Scientist: The target is the protein UXT homolog from Neodiprion: MDPFIAKKVVQFETYVNEVLREDLRKLESKLNEKNLETAEYLQLKSTISTLQSMPSEANNGFKTKLDIGNNFYVQAVIEDSSMVLLDVGLGHFVEFTLDEAVVVINLRLKLLDRQVKNLREESAKTKAHIKLILMSIMELQGMK

The starting nanobody, numbered sequentially like the target, is: EVQLVESGGGLVQAGGSLRLSCVASGIDIDDVFMAWYRQPPGNERDWVATIFEPVTIYADSVKGRFTVSRDNAKNTLYLQMNSLEPEDTATYYCWDEDNDIWGQGTLVTVSS

Predicted structure:
Amino acid sequence: MDPFIAKKVVQFETYVNEVLREDLRKLESKLNEKNLETAEYLQLKSTISTLQSMPSEANNGFKTKLDIGNNFYVQAVIEDSSMVLLDVGLGHFVEFTLDEAVVVINLRLKLLDRQVKNLREESAKTKAHIKLILMSIMELQGMK
Amino acid sequence: EVQLVESGGGLVQAGGSLRLSCVASGIDIDDVFMAWYRQPPGNERDWVATIFEPVTIYADSVKGRFTVSRDNAKNTLYLQMNSLEPEDTATYYCWDEDNDIWGQGTLVTVSS
């Protein structure tokens, strides 16, 4: 084997195994976190719909957990059935009426959908990059 | 590459006004979830406002004094700060939550 070819193969294998595969793992972990957060917002929206249908005298405060990714949970505290606390970013909670909360949750879901689409795109690019380098290694080694 | 650059900070007397700019490149800001944060000296970053049309949400400490706006032709997000107080002294950052990109910040100092 040509020494130049052998050096190139080692460089490509190192880059795939130490950089690209790790990048892919991180992207897939972030994607899973965003999908879980999406599910929690959908569940919260359903809970708020139920509260909106309840008589005011029957309403009590309650706590619910909202998964914000990386197996972290944020409690959404509903101290009065007419108001809910929502995280507007980086752990900053703001109080909303139930109608306002639905609007904010829908906007958060739109954000998450775009983030998921971007992460899927980056994941697909990384997978394609890995495949291309692996095919190039096979060609350089004369494998058929 | 997405990049955000803040400007417009400076020294102002209490009761004064400033307009901060956040110029974006690599994205269009017309349908992006963006925010203003500030970091007072020696403290953690604190939320100021979030904009995602048609909704703008402000921190209680700045409601009625600060206004967020956009100029899509210049791809720029603005923070109009009125009735400034010494407690508003901070480095102000814009944040693109879609891409998780921060600007470098612009310093605002409010003297009494």
């Amino acid at each position: 084997m040509d020494p130049f070819i052998a050096k190139k193969v080692v460089q490509f294998e190192t880059y795939v195994n130490e950089v690209l595969r790790e990048d892919l793992r991180k992207l897939e972990s972030k994607l899973n976190e965003k999908n879980l957060e999406t599910a929690e917002y959908l569940q919260l929206k359903s809970t708020i719909s139920t509260l909106q249908s309840m008589p005011s005298e029957a309403n009590n405060g309650f706590k619910t957990k909202l998964d914000i990714g990386n197996n972290f949970y944020v409690q959404a505290v509903i101290e009065d059935s007419s108001m809910v606390l929502l995280d507007v970013g980086l752990g900053h909670f703001v109080e909303f009426t139930l109608d306002e909360a639905v609007v904010v949750i829908n906007l958060r879901l739109k954000l998450l959908d775009r983030q998921v689409k971007n992460l899927r795109e980056e994941s697909a690019k990384t997978k394609a990059h890995i495949k291309l380098i692996l095919m190039s290694i096979m060609e350089l080694q004369g494998m058929k | 590459e997405v990049q955000l650059v803040e400007s417009g900070g400076g020294l102002v007397q209490a009761g004064g006004s400033l307009r901060l700019s956040c110029v974006a490149s690599g994205i269009d800001i017309d349908d992006v979830f963006m925010a203003w944060y500030r970091q007072p000296p020696g403290n953690e970053r604190d939320w100021v406002a979030t904009i995602f049309e048609p909704v703008t949400i402000y921190a209680d400490s700045v409601k009625g004094r600060f206004t967020v706006s956009r100029d899509n032709a210049k791809n720029t997000l603005y923070l109009q700060m009125n009735s400034l107080e010494p407690e508003d002294t901070a480095t102000y950052y814009c944040w693109d939550e879609d891409n998780d990109i921060w600007g470098q910040g612009t310093l605002v100092t409010v003297s009494s």

Colleague: Every structure and outcome here is computed, and none rests on a binding measurement.

Scientist: The first step changes the binder's glutamate 97 to arginine. In CDR3, Glu97 forms a salt bridge with target Arg108 and contacts Leu111 and Gln115. Keep or drop?

Colleague: Drop it; predicted binding suffers. No reliable pose emerges, perhaps because the new positive charge faces Arg108.

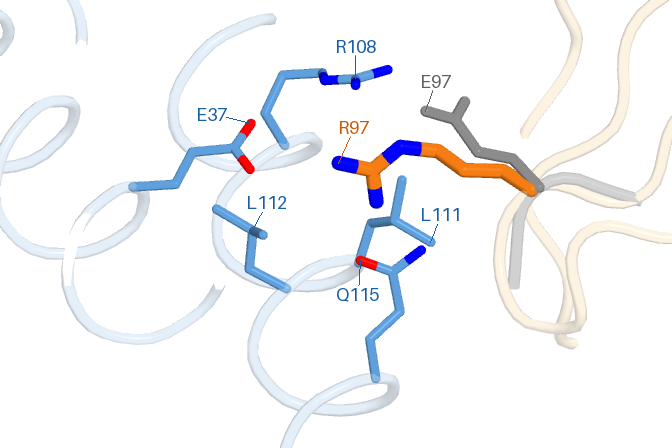
Glutamate 97 to arginine near target Arg108, Leu111 and Gln115, overlaid on the parent pose, with the old side chain gray, the new orange and target residues blue. Here and below, any dashes link polar atoms that lie close in one sampled model; the description keeps to bonds found in a majority of the models.

Scientist: Take isoleucine 57 to tyrosine, glutamate 97 to glutamine and aspartate 98 to serine together. Ile57 packs against target Phe96, while Glu97 and Asp98 pair with target Arg108 and Arg114. Is it true that this binds more poorly?

Colleague: Yes, according to the prediction. The placement becomes uncertain. Removing two salt bridges could matter, but no single substitution can be blamed.

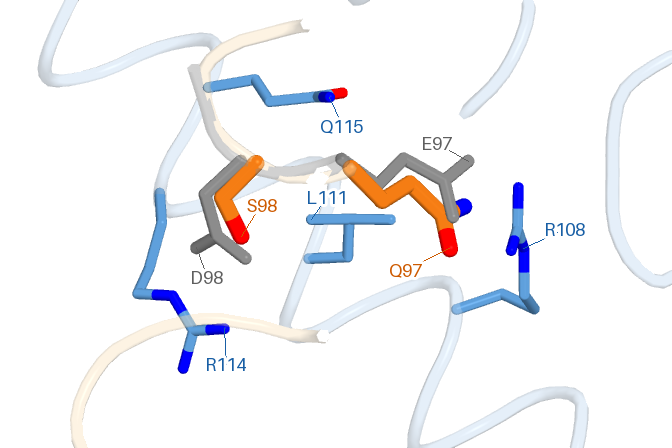
Glutamate 97 to glutamine and aspartate 98 to serine, overlaid on the parent pose near target Arg108 and Arg114.

Scientist: Does glutamate 97 to proline, giving up the same Arg108 pairing, enhance binding?

Colleague: No, it reduces predicted binding, again without a trustworthy pose. Proline lacks the charge and constrains the backbone, and either might unsettle this loop.

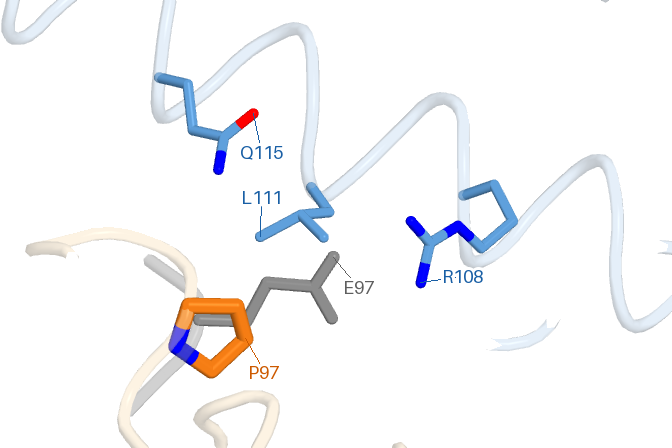
Glutamate 97 to proline, overlaid on the parent pose near target Arg108, Leu111 and Gln115.

Scientist: In CDR2, Phe52 rests against target Leu107 and Lys110. Would you keep phenylalanine 52 to leucine?

Colleague: Keep it; predicted binding improves greatly, making this the parent sequence. Leu52 contacts Leu107 and Arg108, and the pose shifts. Binder Asp31 loses its Lys110 salt bridge, while hydrogen bonds involving backbone now link Asp30 to target Arg114 and Asp31 to Gln115. A smaller hydrophobic side chain may let the binder settle better against this helix.

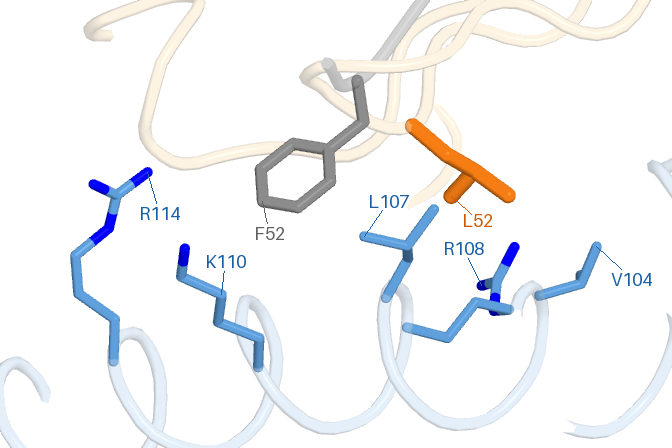
Phenylalanine 52 to leucine, with target Leu107, Arg108 and Lys110.

Scientist: Now phenylalanine 33 to glutamine, in CDR1. The ring lies against target Arg108, Leu111 and Leu112. Am I right to suspect weaker binding?

Colleague: No, it is predicted to bind more strongly and becomes the parent sequence. Gln33 hydrogen-bonds to Arg108, whose salt bridge passes from binder Glu97 to Asp98. A polar partner seems to suit that arginine better than a ring.

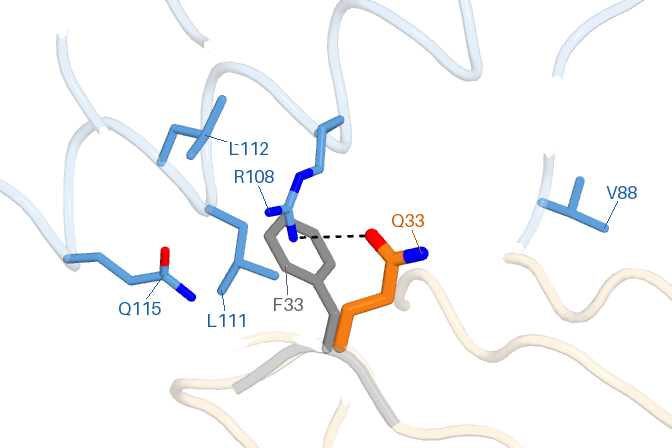
Phenylalanine 33 to glutamine, with target Arg108, Leu111 and Leu112.

Scientist: Next come aspartate 30 to phenylalanine, aspartate 31 to glycine and glutamate 53 to leucine. Both aspartates engage target Arg114, and Glu53 only grazes Leu107. Does the combination enhance binding?

Colleague: No, predicted binding falls sharply, with no dependable pose. Losing Asp31's salt bridge is a plausible cause, though this step cannot separate the substitutions.

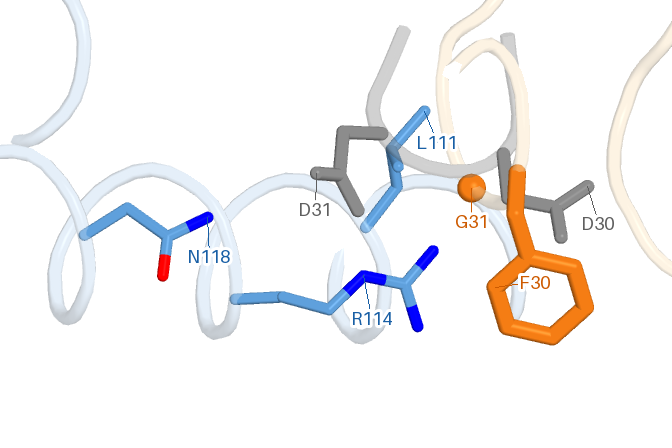
Aspartate 30 to phenylalanine and aspartate 31 to glycine, overlaid on the parent pose near target Leu111, Arg114 and Asn118.

Scientist: Leu52 currently touches target Val104, Leu107 and Arg108. Keep or drop leucine 52 to valine?

Colleague: Either way; predicted binding hardly moves, so the parent sequence stays. Valine retains only the Leu107 contact, suggesting that a modest aliphatic side chain there is enough.

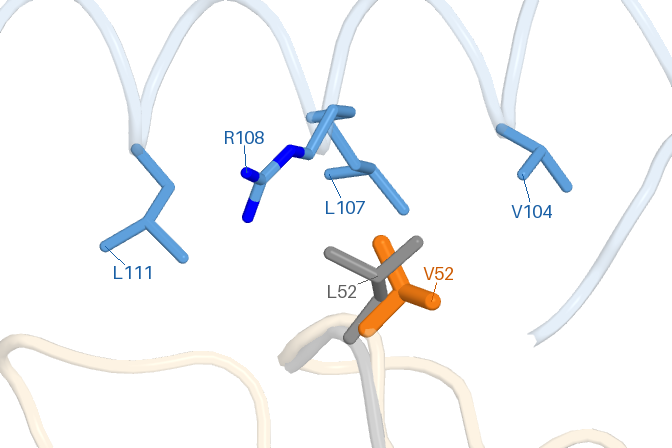
Leucine 52 to valine, with target Val104, Leu107 and Arg108.

Scientist: Ile57, in CDR2, sits against Val94 and Phe96 on a target strand. Is isoleucine 57 to lysine a poorer binder?

Colleague: Yes, much poorer in the prediction. Lysine keeps both contacts, and adds a salt bridge to target Glu100 and a hydrogen bond to the Glu95 backbone. But the pose moves, breaking hydrogen bonds from binder Asp30, Asp31 and Thr50. Those losses probably outweigh the local gains.

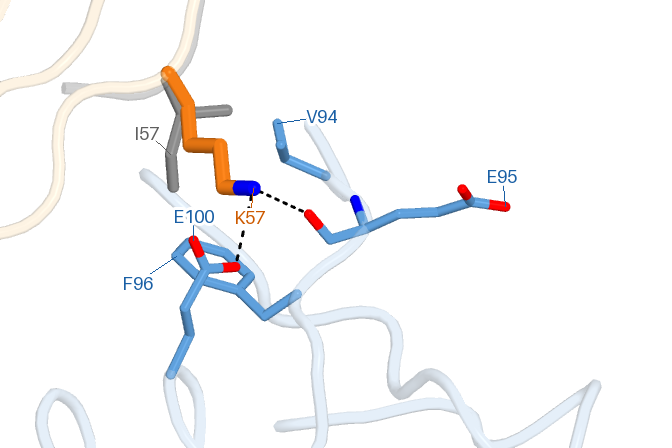
Isoleucine 57 to lysine near target Val94, Glu95, Phe96 and Glu100, with the parent overlaid on the new pose.

Scientist: Does proline 54 to aspartate strengthen binding? This CDR2 proline leans on target Leu107.

Colleague: No, computed binding is far weaker. Asp54 finds no stable partner, and the binder shifts, losing CDR1 links to target Arg114 and Gln115. A charge likely makes a poor replacement for nonpolar contact with leucine.

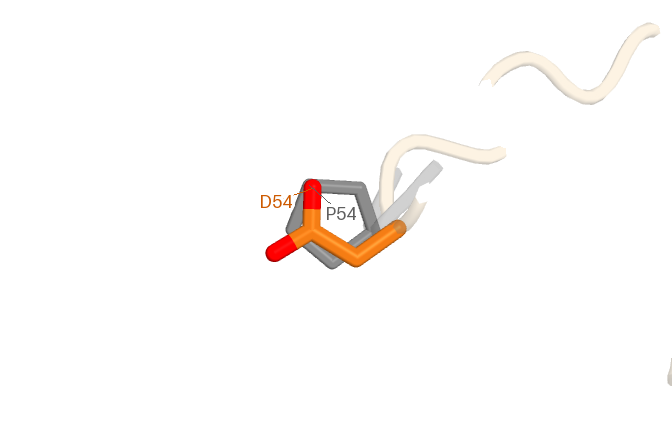
Proline 54 to aspartate, with the parent overlaid on the new pose and no target residue near enough to draw.

Scientist: Consider glutamate 53 to leucine, valine 55 to leucine and aspartate 100 to glutamate. Glu53 brushes target Leu107, Val55 packs against it, and the CDR3 Asp100 has no lasting contact. Would you keep them?

Colleague: Keep them; predicted binding improves, giving a new parent sequence. Their own contacts change little. Elsewhere, binder Gln33 and Glu97 gain hydrogen bonds to the backbone of target Val88 and Leu90, and binder Asp98 no longer sits near the like-charged target Glu37. More hydrophobic surface beside Leu107 may help, but the credit belongs to the set.

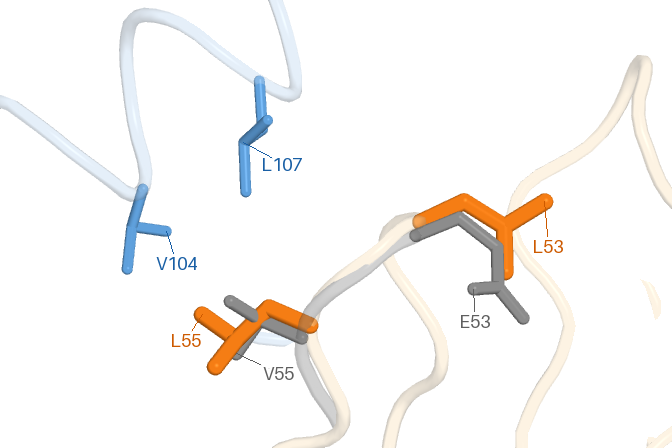
Glutamate 53 to leucine and valine 55 to leucine, with target Val104 and Leu107.

Scientist: Thr50, in CDR2, touches target Val88 and hydrogen-bonds to its backbone. Does threonine 50 to tryptophan bind worse, as one might suspect?

Colleague: Yes, far worse by prediction. Tryptophan reaches Val88, Val104 and Arg108, but that hydrogen bond disappears, as do the ones just gained by binder Gln33 and Glu97. Its bulk probably pushes these polar partners apart.

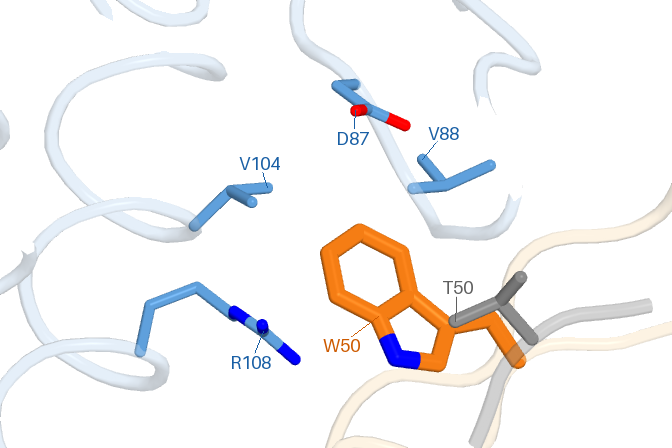
Threonine 50 to tryptophan, with target Val88, Val104 and Arg108.

Scientist: Leu55 lies against target Leu107. Does leucine 55 to lysine enhance binding?

Colleague: No, it greatly reduces predicted binding. Lysine trades Leu107 for a salt bridge with target Glu100, which apparently cannot repay the lost hydrophobic packing.

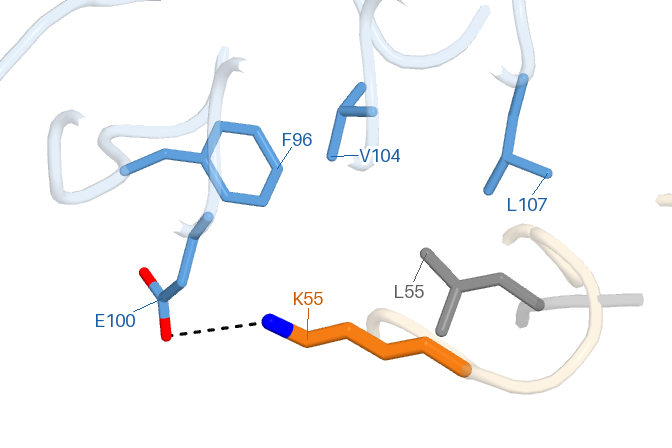
Leucine 55 to lysine, with target Glu100, Val104 and Leu107.

Scientist: What about aspartate 98 to serine alone? Asp98 now bridges to target Lys34 and Arg108 and hydrogen-bonds to Gln115. Keep or drop?

Colleague: Drop it; modelled binding suffers. Serine manages hydrogen bonds with Lys34 and Gln115, but both salt bridges go, and binder Glu97 loses its hold on target Gly89 and Leu90. Negative charge appears valuable between these basic residues.

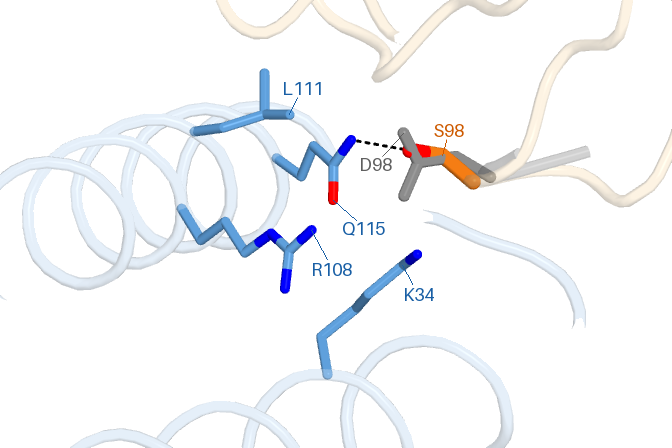
Aspartate 98 to serine, with target Lys34, Arg108 and Gln115.

Scientist: Ile57 now contacts target Phe96 and Val104. Is it true that isoleucine 57 to valine weakens binding?

Colleague: Yes, the predicted loss is large. Valine touches Val88, Val94 and Phe96 but misses Val104, and the pose shifts, disrupting CDR1's existing links to target Arg114 and Gln115. Since lysine also moved the binder, isoleucine's particular shape may set its position.

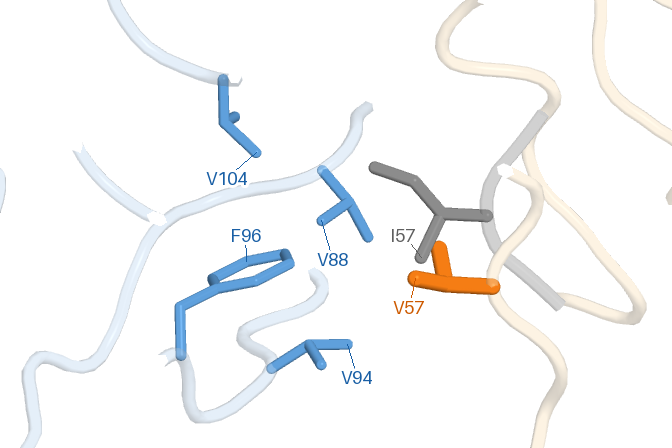
Isoleucine 57 to valine, with target Val88, Val94, Phe96 and Val104.

Scientist: Glu97 now rests on target Gly89 and hydrogen-bonds to the Leu90 backbone. Does glutamate 97 to asparagine improve binding?

Colleague: No, predicted binding is essentially unaltered, and the parent sequence stands. Asparagine only skims those residues. The earlier substitutions here removed a salt bridge to Arg108; with Asp98 now supplying it, this position may matter less.

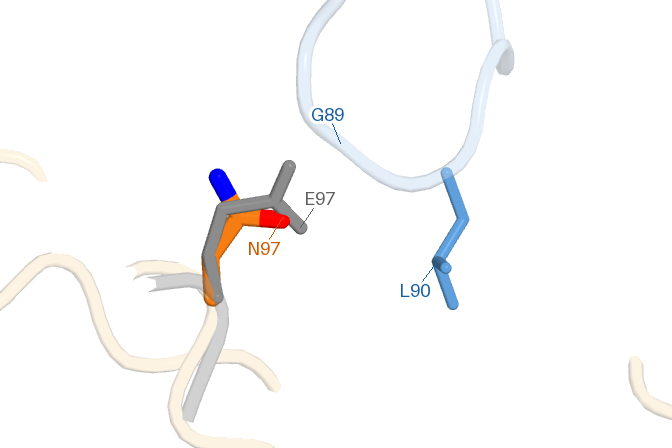
Glutamate 97 to asparagine, with target Gly89 and Leu90.

Scientist: Would you keep proline 54 to valine, at that proline's contact with target Leu107?

Colleague: Either way; computed binding is comparable, so proline stays. Valine preserves the Leu107 contact that aspartate lost, suggesting that nonpolar character counts for more than proline's ring.

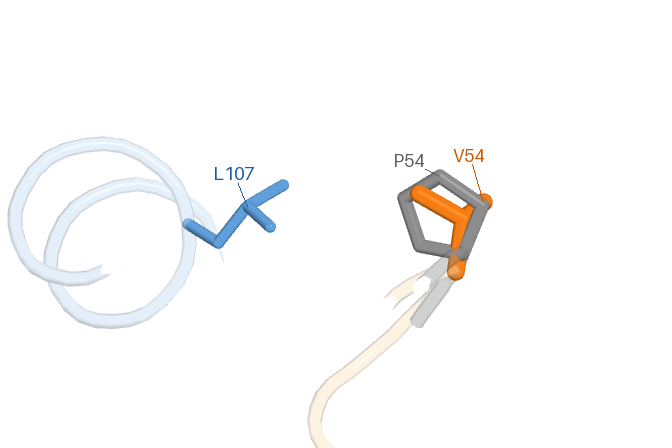
Proline 54 to valine, with target Leu107.

Scientist: Which design comes out best overall?

Colleague: The one carrying phenylalanine 33 to glutamine, phenylalanine 52 to leucine, glutamate 53 to leucine, valine 55 to leucine and aspartate 100 to glutamate. It has a confidently modelled interface and is predicted to bind far better than the start: EVQLVESGGGLVQAGGSLRLSCVASGIDIDDVQMAWYRQPPGNERDWVATILLPLTIYADSVKGRFTVSRDNAKNTLYLQMNSLEPEDTATYYCWDEDNEIWGQGTLVTVSS

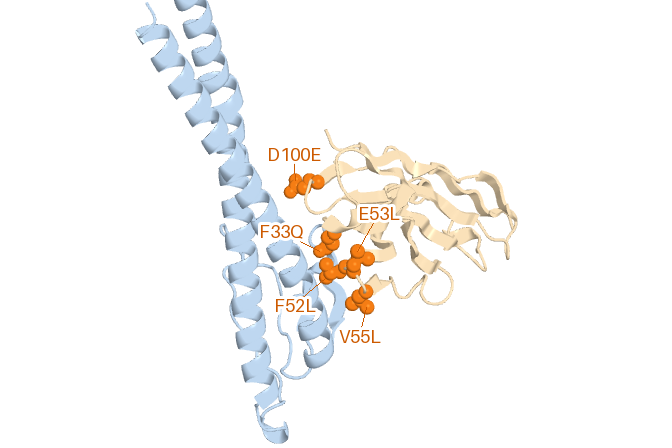
The final complex, with the target pale blue, the binder pale orange and the substituted side chains as orange spheres.

Scientist: So what does this target want from a binder?

Colleague: The predictions favor aliphatic packing around target Val104 and Leu107: leucine or valine at binder position 52, proline or valine at 54, leucine at 55, and specifically isoleucine at 57, which also meets target Phe96. Binder Tyr37, Trp47, Trp95 and Trp102 cover the target's Val88 to Val94 stretch, though none was varied.

They also favor polar partners alongside that packing: Gln33 and the small Thr50 for the target's Val88 backbone, Asp98 for its Lys34 and Arg108, and probably Asp30 and Asp31 for its Arg114 and Gln115. They disfavor charges at binder positions 54, 55 and 57, even when a salt bridge forms, as well as tryptophan at 50 and phenylalanine at 33 or 52.